Mutating a minibinder against a Pontibacter DUF4367 protein

The target was a DUF4367 domain-containing protein from an unclassified Pontibacter.

Target sequence, possibly a single domain of the protein: MEGIEAVELPCFAVKDTIDFHLPKSFNNGKTTWYREGFTQAYTSESGSQLVIICDFKHDVPALSGKQYIVTSQSDRRREGKMNKTDFLWREEDAFGFIVYYSNVTENEKELFDSIIDEIIVQVKKE

Starting minibinder sequence: QTEEEYELYFRAMIKHIRWARKKGEKIVFFDIDIYSPKARKGLLKVLEEFGLTFEEFLEMLKN

Modelled complex:
């Protein structure tokens, strides 16, 4: 089970698609369309999640409350530890959509950071 | 949401449904608005762009 899959996710908040790469160990994505837009979720074999939220209403954090301890915060990036666990999370406001990961172990952090960073870099170019 | 925002929304939704079907991915629809005046106008304009009837669109939502 090796390999990388390219994803071209349609999102109305960008010109056409949000493009990124996932290891094939992630499941096929799950999409929920709702009144303001959609959520696209990917779950790894270990249970960690990568989620993209494309909607017209993203003025509040997706990951909030006491279960999401903030250890670092900047203008558009929030990250930290999930309460009473060693799992990590990170949320980015990507100028028209939100991307986050959760339930990520320290060993997985570099991979998930690289996926989000790839997404963020392409959006800022546009 | 404005009529233009509904146009963007429904255009992306139809593209997303087609994309997901090609990949075998699951789509769930929850509380979407297809009947309010602005949503209806935006949807109908987008359906014309894709050459789809409203009935064909409803069938797409069943996935």
């Amino acid at each position: 089970m090796e390999g990388i899959e390219a994803v071209e996710l349609p999102c109305f908040a960008v010109k056409d698609t949000i493009d990124f790469h996932l290891p094939k160990s992630f499941n096929n994505g799950k999409t929920t369309w709702y009144r303001e837009g959609f959520t696209q979720a990917y779950t790894s074999e270990s249970g960690s999640q990568l989620v993209i939220i494309c909607d017209f209403k993203h003025d509040v954090p997706a990951l909030s409350g006491k279960q999401y301890i903030v250890t670092s915060q900047s203008d558009r990036r929030r990250e930290g530890k999930m309460n009473k666990t060693d799992f990590l999370w990170r949320e980015e406001d990507a100028f028209g959509f939100i991307v986050y990961y959760s339930n990520v172990t320290e060993n997985e952090k570099e991979l998930f950071d690289s996926i989000i960073d790839e997404i963020i870099v392409q959006v800022k170019k546009e | 949401q404005t009529e233009e925002e509904y146009e963007l929304y429904f255009r992306a939704m139809i593209k997303h449904i087609r994309w997901a079907r090609k990949k075998g991915e699951k789509i769930v629809f929850f509380d979407i608005d297809i009947y309010s005046p602005k949503a209806r106008k935006g949807l109908l304009k987008v359906l014309e762009e894709f050459g789809l009837t409203f009935e064909e669109f409803l069938e797409m939502l069943k996935n």

All structures and outcomes here were predicted by computer, and none was measured in an experiment.

The first design carried I27S, in a binder loop where the isoleucine rested against target T31. Predicted binding was greatly reduced. The serine only grazed target T31 and W33, which suggests that a small polar side chain could not supply the packing of the larger, nonpolar isoleucine. The starting sequence remained the parent, the best design so far and the base for the next mutation.

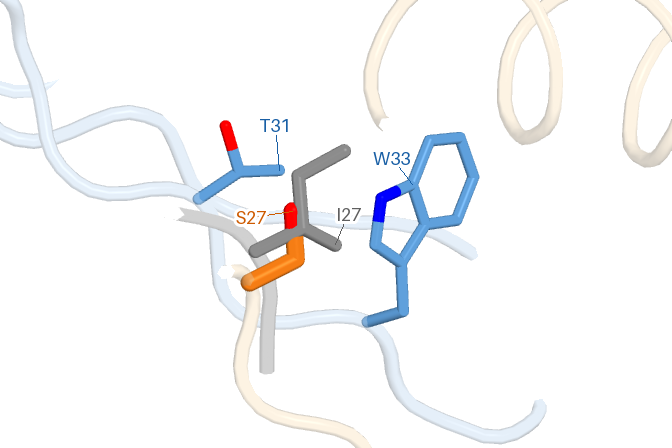
Binder mutation I27S near target T31 and W33, with the old side chain in gray, the new one in orange and target residues in blue. Throughout, dashed lines are the polar contacts of just the one model drawn; the text follows the consensus of the predictions, so the two can differ.

H16N changed a histidine in the binder's first helix that touched target L9, T31, W33 and F38 and hydrogen-bonded to T31. Computed binding went down sharply. The variant could not be placed on the target with confidence, so its contacts were unknown. Asparagine can form hydrogen bonds too, but it probably could not replace the packing of a flat ring.

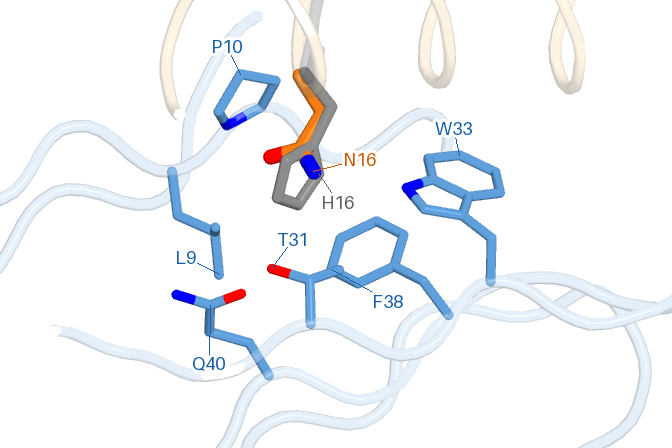
H16N laid onto the parent's pose, with target L9, P10, T31, W33 and F38.

Further along that helix, K23F replaced a lysine that formed a salt bridge with target E5. The mutation was predicted to be tolerated, with no clear gain, and the parent stayed. The phenylalanine found no lasting partner on the target, so the lost salt bridge had apparently contributed little.

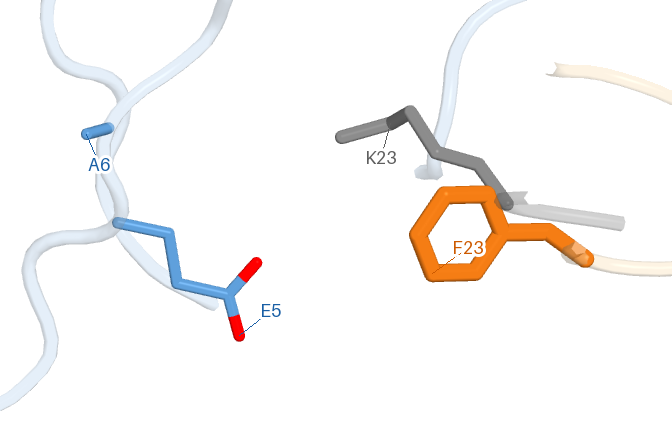
K23F with target E5 and A6.

F30K fell in the binder's first strand, where the phenylalanine's only contact was a backbone hydrogen bond to target W33. Predicted binding was improved, and this design became the parent. The lysine kept the backbone bond and also leaned on target T32. Its long, flexible chain may have lain along the neighboring strand more easily than a rigid ring, leaving the charged tip in water.

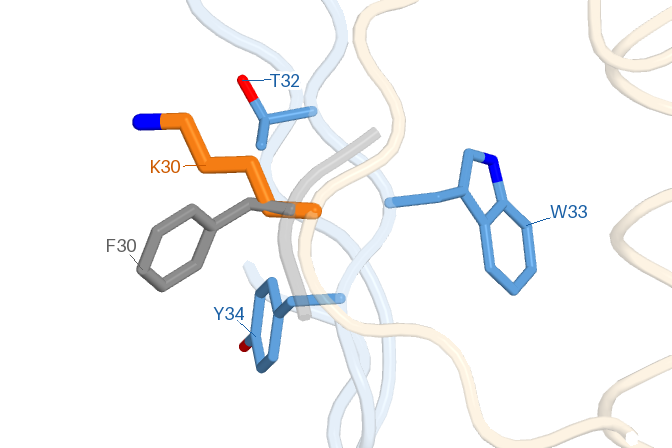
F30K beside target T32, W33 and Y34.

Next came Y9V in the first helix. The tyrosine lay against target W33, R35, E36, G37 and F56 and hydrogen-bonded to the backbone of Y34. Computed binding went down. Valine touched target F12, W33 and F56 but lost the stretch from Y34 to G37, probably for lack of reach and a hydroxyl. Other contacts shifted too, including the loss of a salt bridge from binder K15 to target D16.

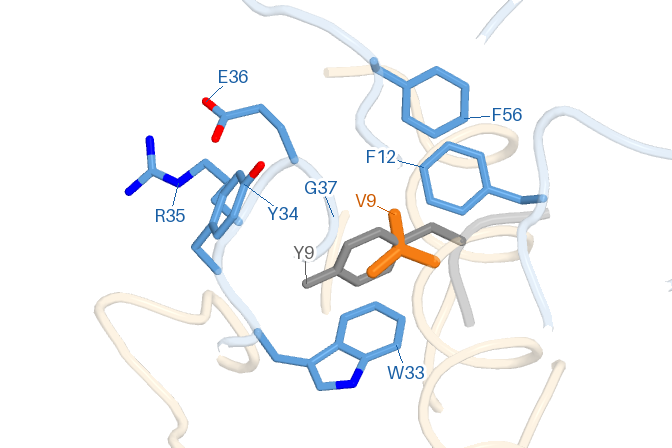
Y9V with target F12, F56 and the stretch from W33 to G37.

H16N was then tried on the parent carrying F30K, where the histidine contacted target L9, P10, T31, W33 and F38 and hydrogen-bonded to W33. It was predicted to be very damaging. The asparagine touched target W33 and G37 and hydrogen-bonded to the backbones of Y34 and G37, while binder K15 and W19 lost contacts with target P10, V7 and E8. The binder seems to have shifted without the ring to seat it.

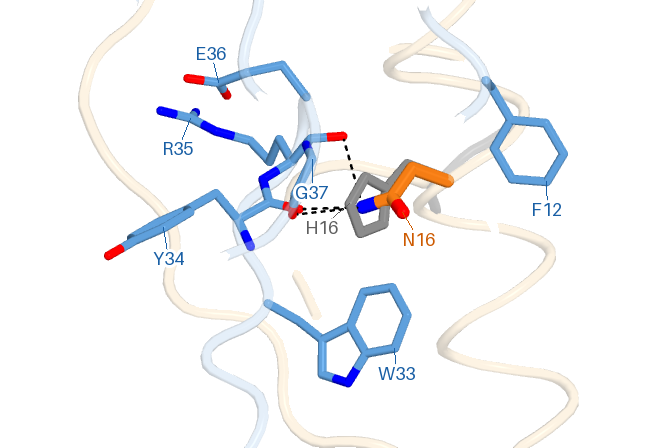
H16N with the parent laid onto the new pose, showing target F12 and W33 through G37.

W19L altered a first-helix tryptophan that covered target V7, L9 and P10 and hydrogen-bonded to the backbone of E8. Computed binding went up, and W19L joined F30K in the parent. The leucine touched only target P10, but binder A12 now met P10 too, binder H16 hydrogen-bonded to its backbone while leaving target T31, and binder I32 reached target W33. A smaller nonpolar residue may have let the helix settle better, even though it touched less of the target itself.

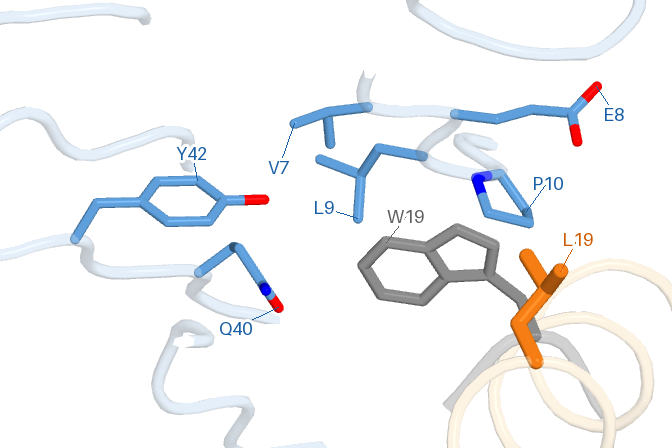
W19L with target V7, E8, L9 and P10.

At the binder's N-terminus, Q1W replaced a glutamine that rested on target F56. Predicted binding was reduced by a wide margin. The tryptophan touched target R35, E36 and F56, while binder A12 lost target P10. These contacts do not readily explain so large a drop.

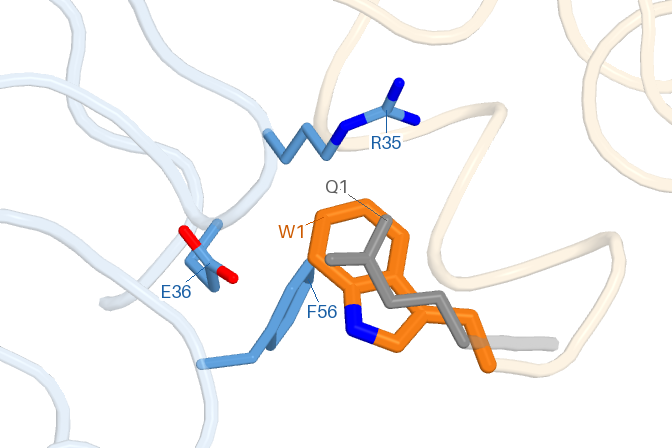
Q1W near target R35, E36 and F56.

V28E sat in the binder's first strand, where the valine made backbone hydrogen bonds with target T31 and W33 and lay against T32. Predicted binding was essentially unchanged, and the mutation was not kept. Glutamate preserved those contacts and added a hydrogen bond to target T32. The backbone pairing, which either residue could provide, was probably what mattered.

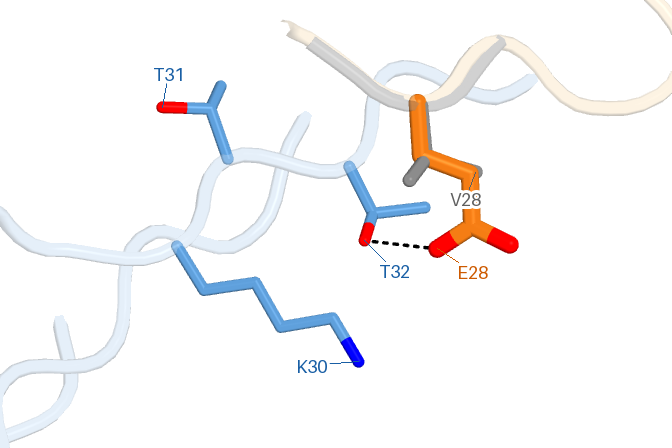
V28E alongside target K30, T31 and T32.

E25T changed a binder loop glutamate that touched target N28. It was predicted to be advantageous and was carried forward with F30K and W19L. The threonine touched the same residue, so the contacts leave the gain unexplained. A shorter, uncharged side chain may simply have suited this loop.

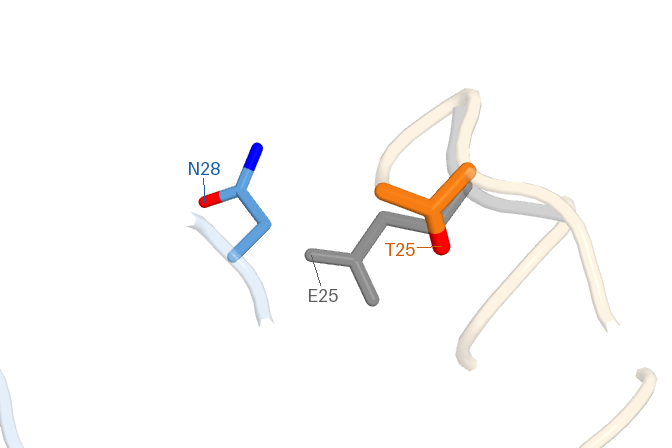
E25T next to target N28.

Y9E returned to the binder tyrosine, which in this parent touched target F12, W33, R35, E36, G37 and F56 and hydrogen-bonded to the backbone of Y34. Computed binding went down steeply. Glutamate retained only target W33 and E36, and binder L8 took over from Q1 against target F56. As with valine, losing the broad ring was the likely cost, and a negative charge beside target E36 may have added to it.

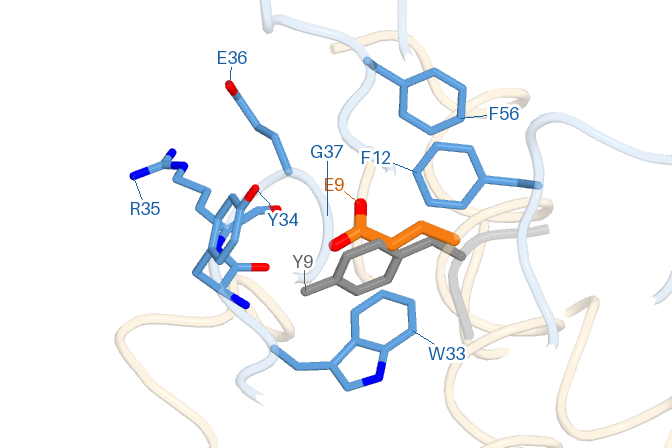
Y9E with target F12, W33 through G37, and F56.

D33E lengthened a binder loop aspartate that formed a salt bridge with target R35. Computed binding held about level, and the parent was retained. Glutamate made the same bridge, suggesting that the flexible arginine could accommodate an acid of either length.

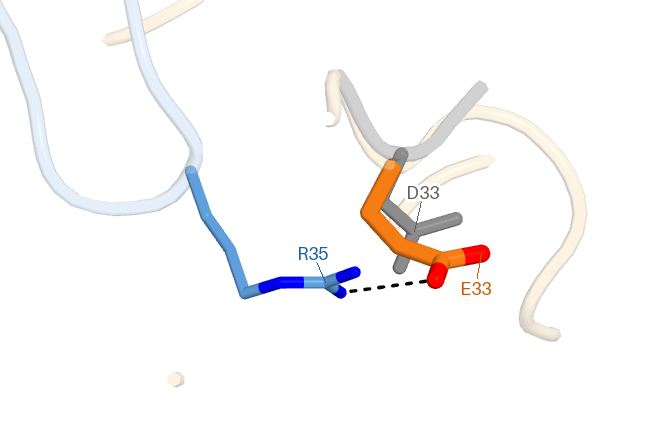
D33E with target R35.

M13L exchanged a methionine in the first helix whose only partner was target W33. The swap was predicted to be tolerated but did not displace the parent. Leucine also pressed against W33, and binder D33 gained packing with target R35. Being nonpolar, similar in size and comfortable in a helix, leucine was a plausible stand-in.

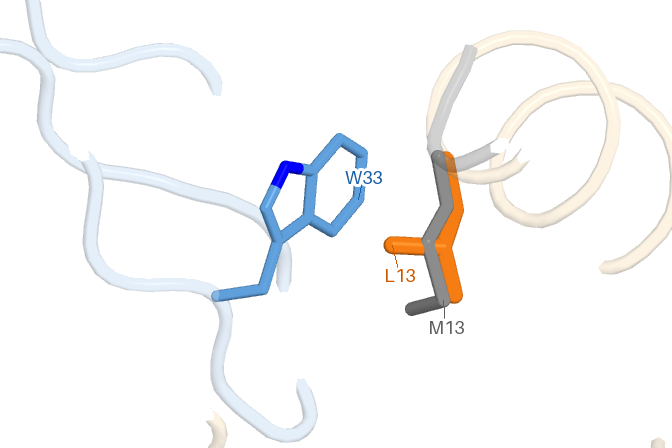
M13L against target W33.

M13I put isoleucine in place of the same methionine facing target W33. Predicted binding was reduced. The contacts matched those of leucine, including the extra one between binder D33 and target R35, so they do not account for the difference. Isoleucine branches right next to the backbone, which may have fitted the helix or the tryptophan's surface less well.

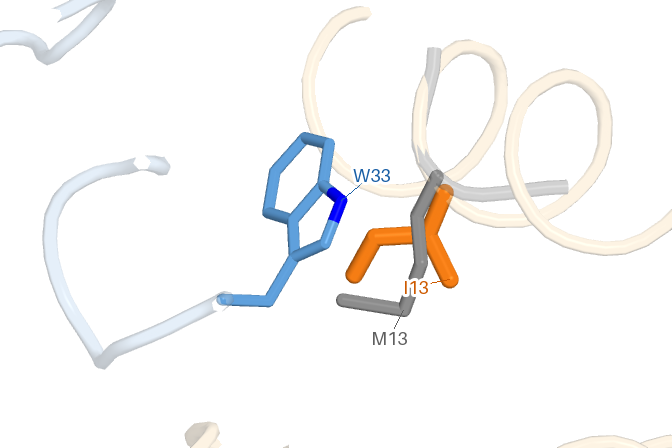
M13I against target W33.

In the loop after the binder's first strand, I32F replaced an isoleucine nestled against target W33 and Y34. This was predicted to be damaging. The phenylalanine left both and merely brushed target R35, although binder D31 gained a backbone hydrogen bond to that arginine. The ring was probably the wrong shape for the space isoleucine had filled.

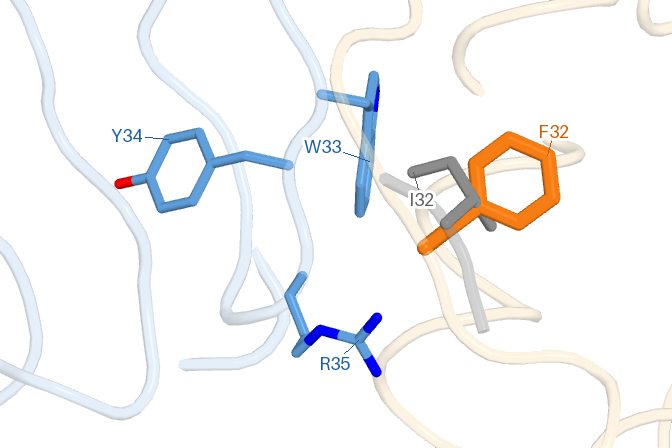
I32F with target W33, Y34 and R35.

M13D introduced aspartate where the binder's methionine met target W33. Computed binding went down a long way, and no reliable bound arrangement emerged. A short, charged side chain is costly to bury against an aromatic ring and tends to weaken helices, and either effect could have contributed.

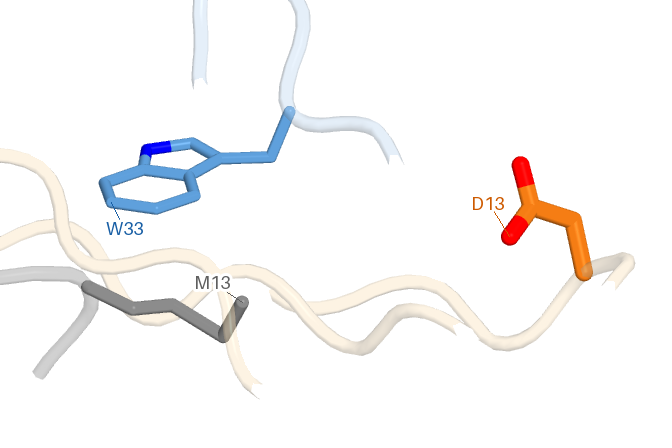
M13D laid onto the parent's pose, with target W33.

One residue earlier in the helix, A12R replaced an alanine that contacted target F12 and W33. Predicted binding was strongly reduced. The arginine lay against target P10 and C11 instead. Binder L19 lost target P10, binder Y9 lost target E36, and binder T25 rearranged its contacts. There was probably too little room for arginine, so the surrounding interface had to move.

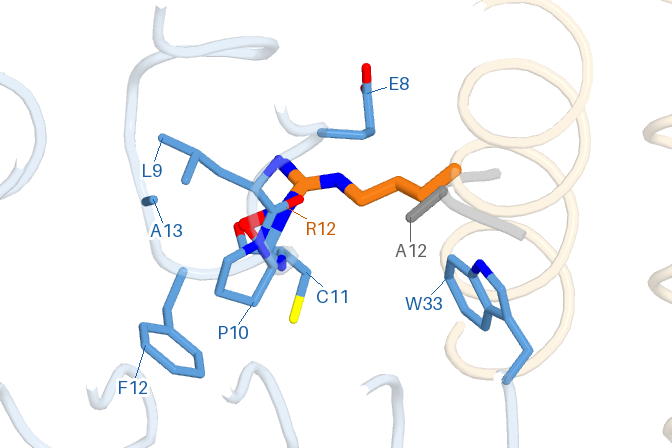
A12R with target P10, C11, F12 and W33.

M13K placed lysine at the helix position where methionine leaned on target W33. Computed binding went down. Lysine still touched W33, but binder I32 lost target W33 and Y34, and contacts around binder Y6 and Y9 shifted. Lysine's long carbon chain may have partly imitated methionine, which would explain why its charge cost less than aspartate's.

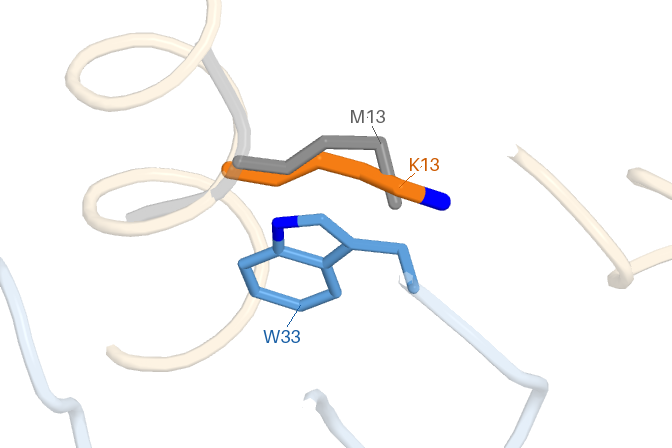
M13K against target W33.

A12S added a hydroxyl to the binder alanine beside target F12 and W33. Predicted binding was about unchanged, leaving the parent in place. Serine kept both contacts and hydrogen-bonded to the backbone of target F12. It was presumably small enough to fit, with the new bond perhaps only repaying the cost of taking the hydroxyl out of water.

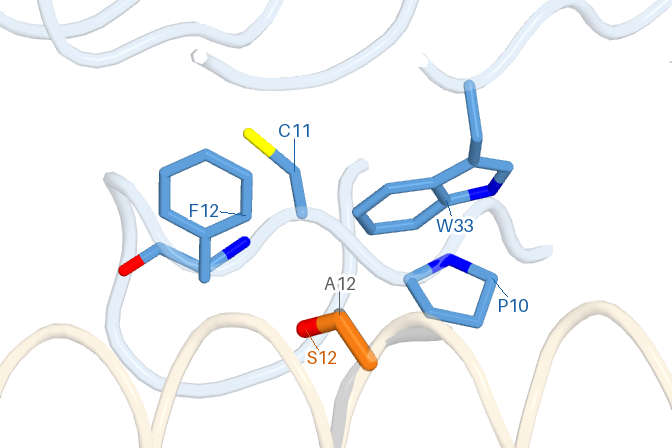
A12S with target P10, C11, F12 and W33.

The best design overall was F30K+W19L+E25T. Its predicted binding was greatly improved over the start, and its interface was modelled with confidence.

Final minibinder sequence: QTEEEYELYFRAMIKHIRLARKKGTKIVFKDIDIYSPKARKGLLKVLEEFGLTFEEFLEMLKN

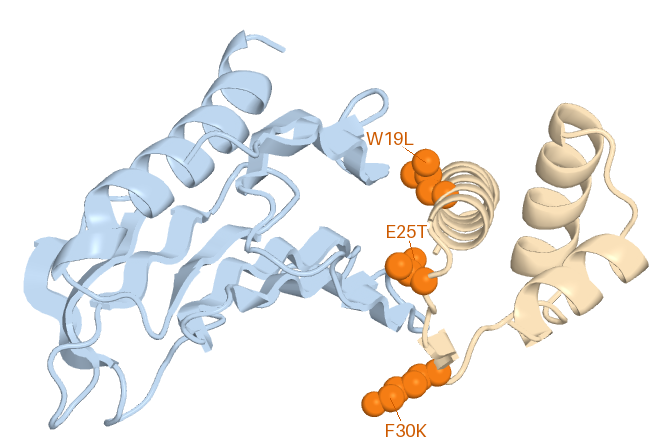
The whole final complex, with the target in pale blue, the binder in pale orange and the side chains of binder L19, T25 and K30 as orange spheres.

The predictions favored a binder that surrounded target W33 with a helix, a strand and a loop. On the helix, they preferred tyrosine at position 9 to span the target loop from Y34 to G37, and histidine at 16 against target P10, W33 and F38. Between these, they called for a small residue at 12, alanine or serine, and methionine or leucine at 13. The binder's strand paired with target T31 and W33 through the backbones of positions 28 and 30, flanked by isoleucines at 27 and 32. Leucine at 19, threonine at 25 and lysine at 30 each improved predicted binding, while there was latitude for valine or glutamate at 28, either acid at 33 opposite target R35, and loss of the salt bridge at 23.

The predictions argued against giving up the binder's rings at 9 and 16, shrinking 27 to serine, adding bulk at 1, 12 or 32, and putting a charge or a branch next to the backbone at 13. Extra contacts or hydrogen bonds alone did not reliably raise computed binding, which seemed to depend more on side chains of the right size and shape around target W33.